The target is an ESAT-6-like protein: MSDVIRLTPAELRDVARQYDTESGNIYDLLTRLDGMSSHLQDVWEGASSQAFAQQYQELRPSFDRMAALLNEVSMQLANSAQVLEDTDRQIASQIRG

The starting binder was a nanobody, numbered sequentially along its chain: EVQLVESGGGLVQPGGSLRLSCAASGRTSGILSMGWFRQAPGQEREFVALIFVRTGVADYSDSAKGRFTISRDNAKNTVYLQMNSLKPEDTGVYFCAASLRGSPFDFYWGQGTQVTVSS

All the structures and binding outcomes here are computational predictions, and none has been measured.

## Arg54 to Pro

Mutating Arg54 to Pro, in the nanobody's CDR2, likely made it a tighter binder. The arginine had looked well connected: it touched the target's Tyr27 and Leu30, hydrogen-bonded to Thr31 and formed salt bridges with Asp34 and Asp64, though it also sat near the like-charged Arg60. Proline kept only Tyr27, while the binder's Phe47, Phe52 and Thr55 gained contacts. Removing the repulsion or stiffening the loop may have outweighed the lost bonds. This mutant became the parent.

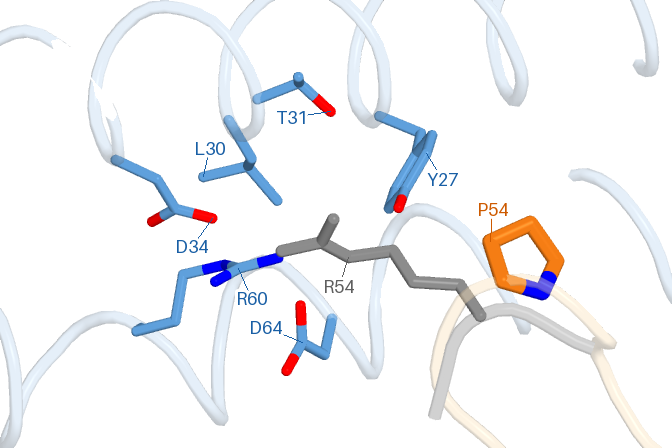
Arg54 to Pro, with the old side chain in gray, the new one in orange and target residues, including Tyr27, Asp34, Arg60 and Asp64, in blue. These views use one predicted model apiece and draw its polar contacts as dashes; some don't hold up in repeat predictions, and the text doesn't count them.

## Ser99 to Arg

Adding Ser99 to Arg, in CDR3, was predicted to make binding far weaker. The serine had hydrogen-bonded to the target's Asp20 and Asn71. You might expect arginine to pair with that aspartate, but the mutant could not be placed reliably on the target. Perhaps there was no room for so long a side chain.

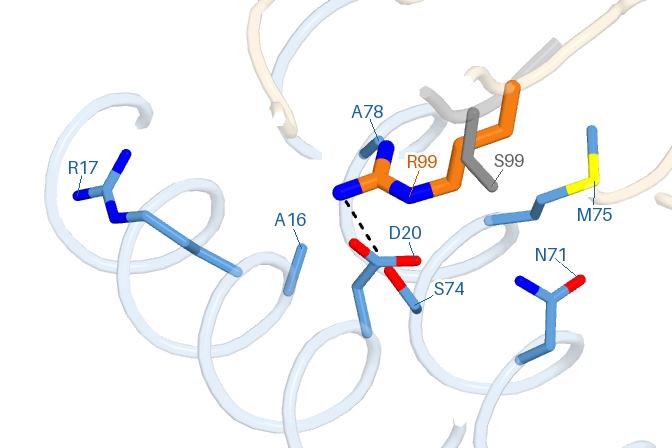
Ser99 to Arg near the target's Asp20, Asn71 and Met75.

## Ser99 to Glu

With the opposite charge, Ser99 to Glu, we expected weaker binding than the parent's. Glutamate hydrogen-bonded to the target's Asn71 and Ser74 and touched Met75, but it replaced serine's bond to Asp20 with a meeting of negative charges. The binder's Phe105 and Phe107 also lost contacts. Since both charges fared poorly, the site seemed to prefer something small and neutral, and Ser99 stayed.

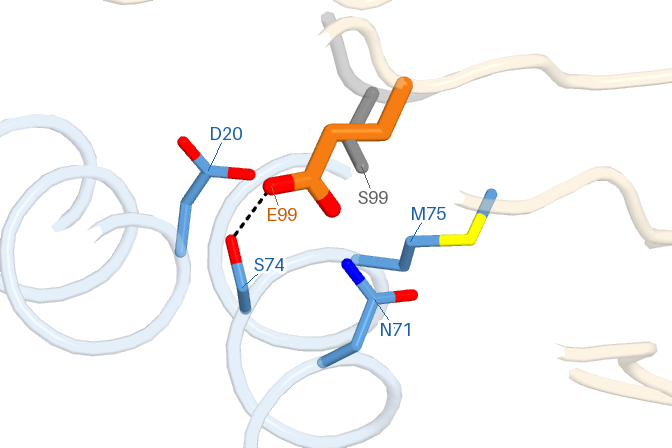
Ser99 to Glu among the target's Asp20, Asn71, Ser74 and Met75.

## Phe105 to Leu

Phe105 to Leu, also in CDR3, likely left binding neither tighter nor looser. Leucine kept the backbone hydrogen bond to the target's Arg17 and still lay against Arg17 and Asp20, giving up only Thr21. A smaller hydrophobic group apparently did the job as well as the ring. With nothing gained, the parent kept Phe105.

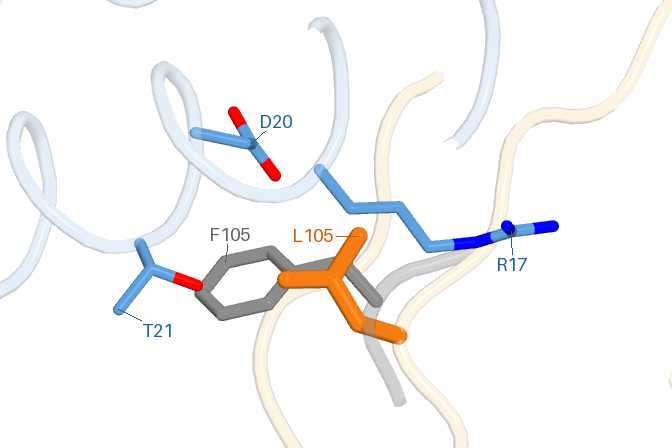
Phe105 to Leu beside the target's Arg17, Asp20 and Thr21.

## Phe52 to Ser

Back in CDR2, introducing Phe52 to Ser made little difference to predicted binding. The ring had covered the target's Ala67, Ala68 and Asn71, whereas serine hydrogen-bonded to Tyr27 instead. Elsewhere, the binder's Leu32 and Arg101 gained contacts, and Phe105 lost its hold on the target's Arg17 and Thr21. These gains and losses may have cancelled, and the parent was unchanged.

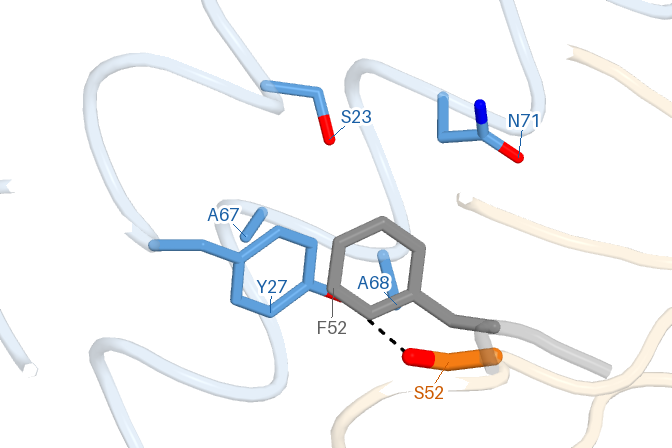
Phe52 to Ser with the target's Tyr27, Ala67, Ala68 and Asn71.

## Ser33 to Ile

For the Ser33 to Ile mutant, in CDR1, we expected much weaker binding than the parent's. Serine had hydrogen-bonded to the target's Asn71. Isoleucine is bulkier and has no hydroxyl to make that bond. No dependable model of the complex emerged, so crowding and the lost bond both remained possible explanations.

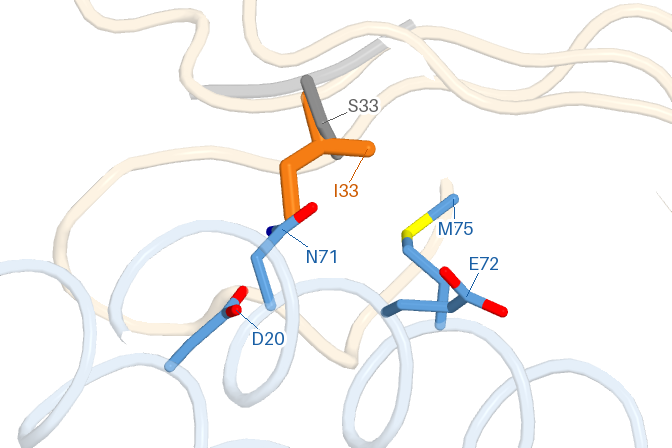
Ser33 to Ile, laid onto the parent's pose, near the target's Asn71, Glu72 and Met75.

## Phe52 to Leu

Phe52 to Leu likely produced a binder about as tight as the parent. Leucine covered the same target residues as phenylalanine, Ala67, Ala68 and Asn71, with some reshuffling of contacts elsewhere. Taken with the serine mutant, this suggested that a plain phenyl ring offered no special advantage here. The mutation was not carried forward.

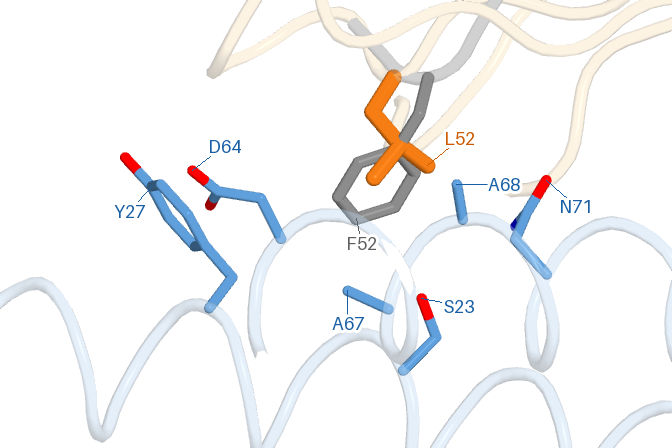
Phe52 to Leu against the target's Ala67, Ala68 and Asn71.

## Leu50 to Gln

Putting Leu50 to Gln into CDR2 was predicted to weaken binding sharply. Leucine had rested against the target's Glu72 and Met75. Glutamine stayed by Glu72 and added hydrogen bonds to Asn71 and the backbone of Ala68, but it lost the methionine. Polar groups must shed water to enter an interface, and the new bonds probably could not repay both that cost and the lost hydrophobic contact.

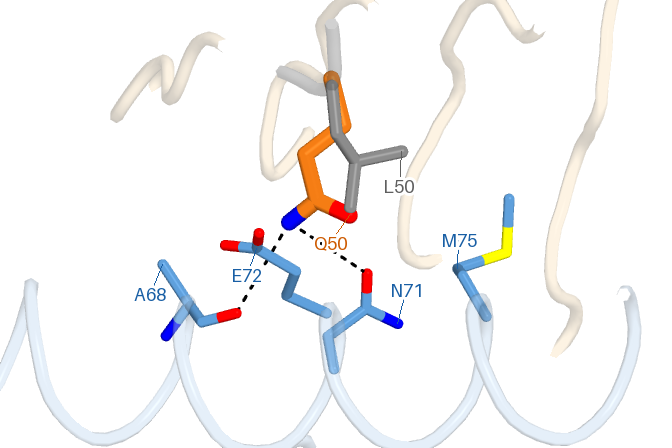
Leu50 to Gln with the target's Ala68, Asn71, Glu72 and Met75.

## Ser33 to Asn

With Ser33 to Asn, expected binding fell far below the parent's. Asparagine could in principle have replaced serine's hydrogen bond to the target's Asn71, yet the mutant's placement was too uncertain to interpret. A polar and a nonpolar replacement had now both fared badly, and both were larger than serine, which pointed to a tight space.

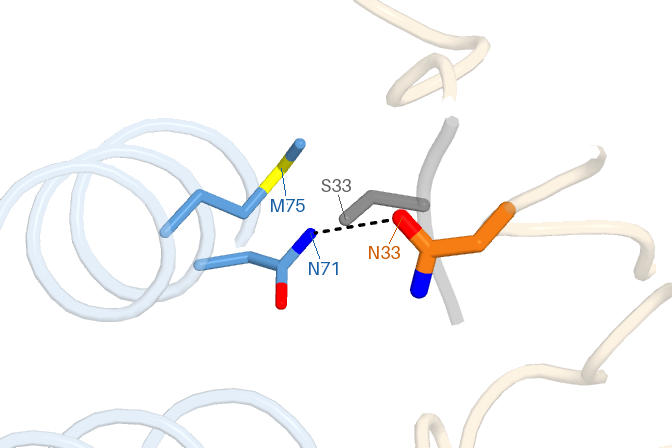
Ser33 to Asn near the target's Asn71 and Met75.

## Leu50 to Asp

Leu50 to Asp likely made the nanobody a much looser binder, and it yielded no convincing bound arrangement. In the parent's geometry, aspartate would have put a negative charge beside the target's Glu72 and removed a hydrophobic partner for Met75. Neutral glutamine had also done poorly, so the common problem was probably the loss of a nonpolar side chain. Leu50 stayed.

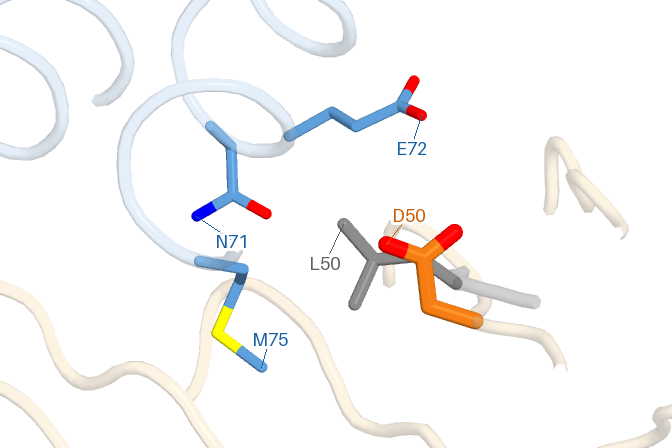
Leu50 to Asp near the target's Asn71, Glu72 and Met75.

## Phe52 to Trp

Adding Phe52 to Trp was predicted to tighten binding. Tryptophan kept the contacts with the target's Ala67, Ala68 and Asn71, and its ring NH added a hydrogen bond to Asp64. The binder's Thr55 bonded to Asp64 too, although some packing was lost elsewhere. Tryptophan may have helped by covering the patch and hydrogen-bonding at once, which phenylalanine, leucine and serine had not done. This mutant became the new parent.

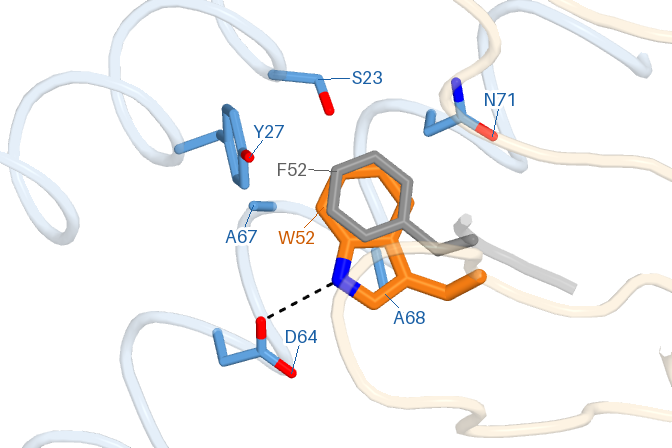
Phe52 to Trp with the target's Asp64, Ala67, Ala68 and Asn71.

## Trp52 to Tyr

For the Trp52 to Tyr mutant, we expected binding on par with the new parent's. Tyrosine covered the target's Ala67, Ala68 and Asn71 as before, but hydrogen-bonded to the side chain and backbone of Ser23. The bonds from binder positions 52 and 55 to Asp64 disappeared. So Asp64 itself seemed dispensable, and an aromatic ring with another polar partner could serve. Trp52 was retained.

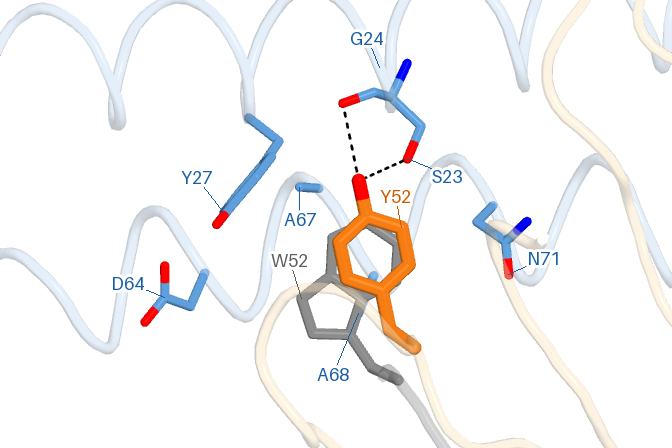
Trp52 to Tyr with the target's Ser23, Asp64, Ala67, Ala68 and Asn71.

## Phe107 to Trp

Phe107 to Trp, in CDR3, likely neither tightened nor loosened binding. Phenylalanine had spanned the target's Ala16, Arg17, Asp20, Ser74, Met75 and Ala78. Tryptophan occupied the same site and formed hydrogen bonds to Asp20 and Ser74, while the binder's Arg101 lost its bond to the backbone of the target's Gly24. The extra size and polarity brought no apparent return, and the parent stood.

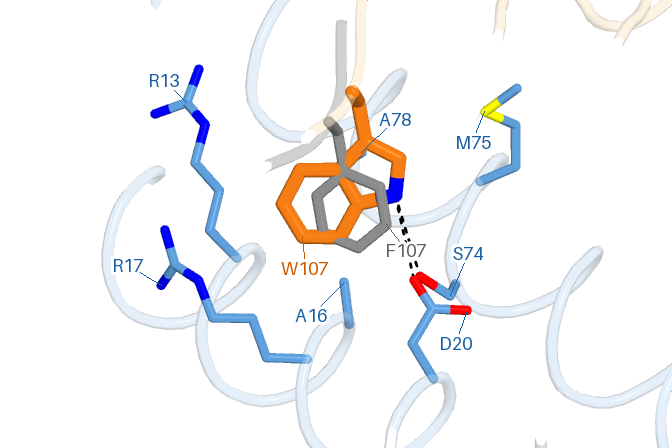
Phe107 to Trp among the target's Ala16, Arg17, Asp20, Ser74, Met75 and Ala78.

## Phe107 to Ile

Introducing Phe107 to Ile strengthened predicted binding. Of the ring's target partners, isoleucine kept only Met75 and Ala78, so its own contacts did not explain the gain. In the binder's framework, however, Arg45 and Trp109 gained hydrogen bonds to the target's Gln82, and Phe47 met Glu72, although Phe37 lost Met75. Perhaps a side chain smaller than either ring let the framework settle more favorably against the helix. This mutant took over as the parent.

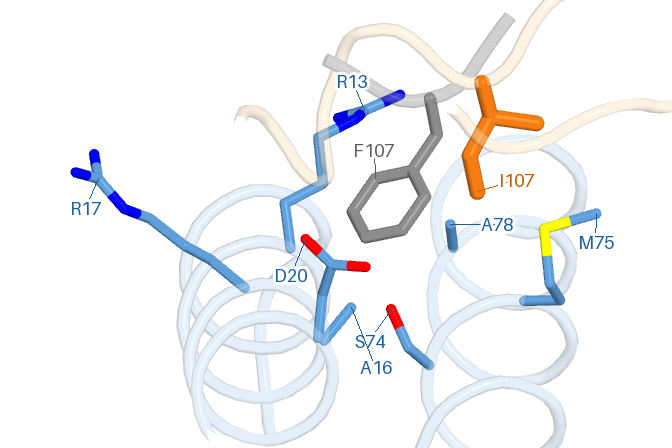
Phe107 to Ile with the target's Arg17, Asp20, Met75 and Ala78.

## Leu32 to Ile

With Leu32 to Ile, in CDR1, expected binding roughly matched the parent's. Both side chains leaned on the target's Tyr27, and nothing changed elsewhere at the interface. They share the same size and hydrophobic character, and the site seemed indifferent to where the chain branched. Leu32 remained.

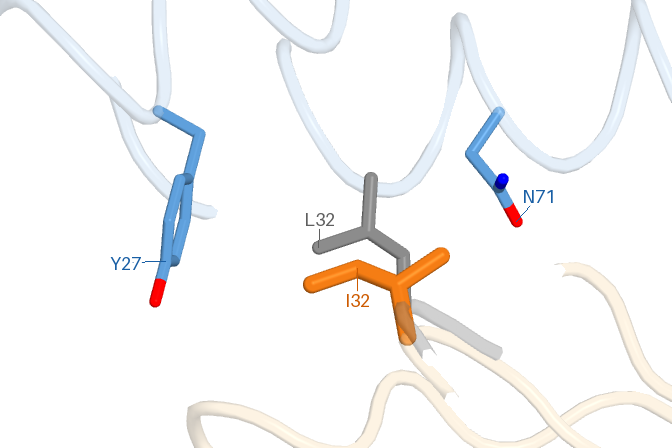
Leu32 to Ile beside the target's Tyr27 and Asn71.

## Trp52 to Arg

Trp52 to Arg likely made binding far looser than the parent's. By now, tryptophan touched the target's Tyr27 as well as Ala67, Ala68 and Asn71, and it still bonded to Asp64. Arginine might have paired with that aspartate, but no trustworthy complex was obtained. The position had accepted neutral residues from serine to tryptophan, so burying a charge against the alanines was a plausible culprit. The mutation was dropped.

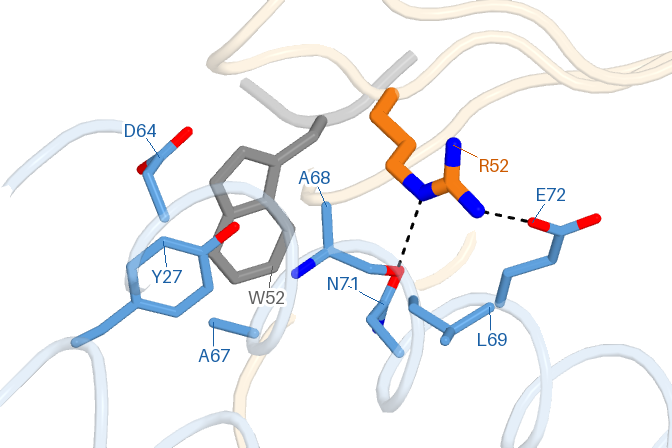
Trp52 to Arg near the target's Tyr27, Asp64, Ala67, Ala68 and Asn71.

## What the predictions favored

The best design carried Arg54 to Pro, Phe52 to Trp and Phe107 to Ile. Its interface was modelled with confidence, and it was predicted to bind far more tightly than the starting nanobody.

Its sequence was: EVQLVESGGGLVQPGGSLRLSCAASGRTSGILSMGWFRQAPGQEREFVALIWVPTGVADYSDSAKGRFTISRDNAKNTVYLQMNSLKPEDTGVYFCAASLRGSPFDIYWGQGTQVTVSS

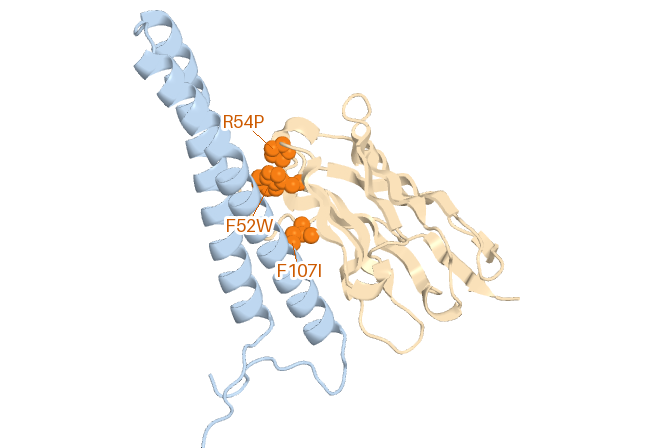
The whole final complex, with the target in pale blue, the binder in pale orange and the side chains that differ from the start as orange spheres.

So what did this helical surface want? Around the target's Asn71 and Met75, the predictions favored small, neutral hydrogen-bonding serines at binder positions 33 and 99, and a hydrophobic leucine at 50. They favored Trp or Tyr at 52, covering the target's Ala67 and Ala68 while reaching a polar partner, proline over arginine at 54 beside Tyr27, and a compact isoleucine at 107 against Met75 and Ala78. Binder positions 32 and 105 tolerated conservative hydrophobic swaps.

The modelled interface also included a salt bridge from the binder's Arg101 to the target's Asp28, and framework contacts from Arg45 and Trp109 to the target's Asn79 and Gln82, though no mutation tested these directly.

The predictions argued against larger side chains at binder position 33, long charged ones at 99, polar ones at 50 and arginine at 52. They also argued against judging a side chain by its contacts alone, since at both 54 and 107 the favored residue touched less of the target than the one it replaced.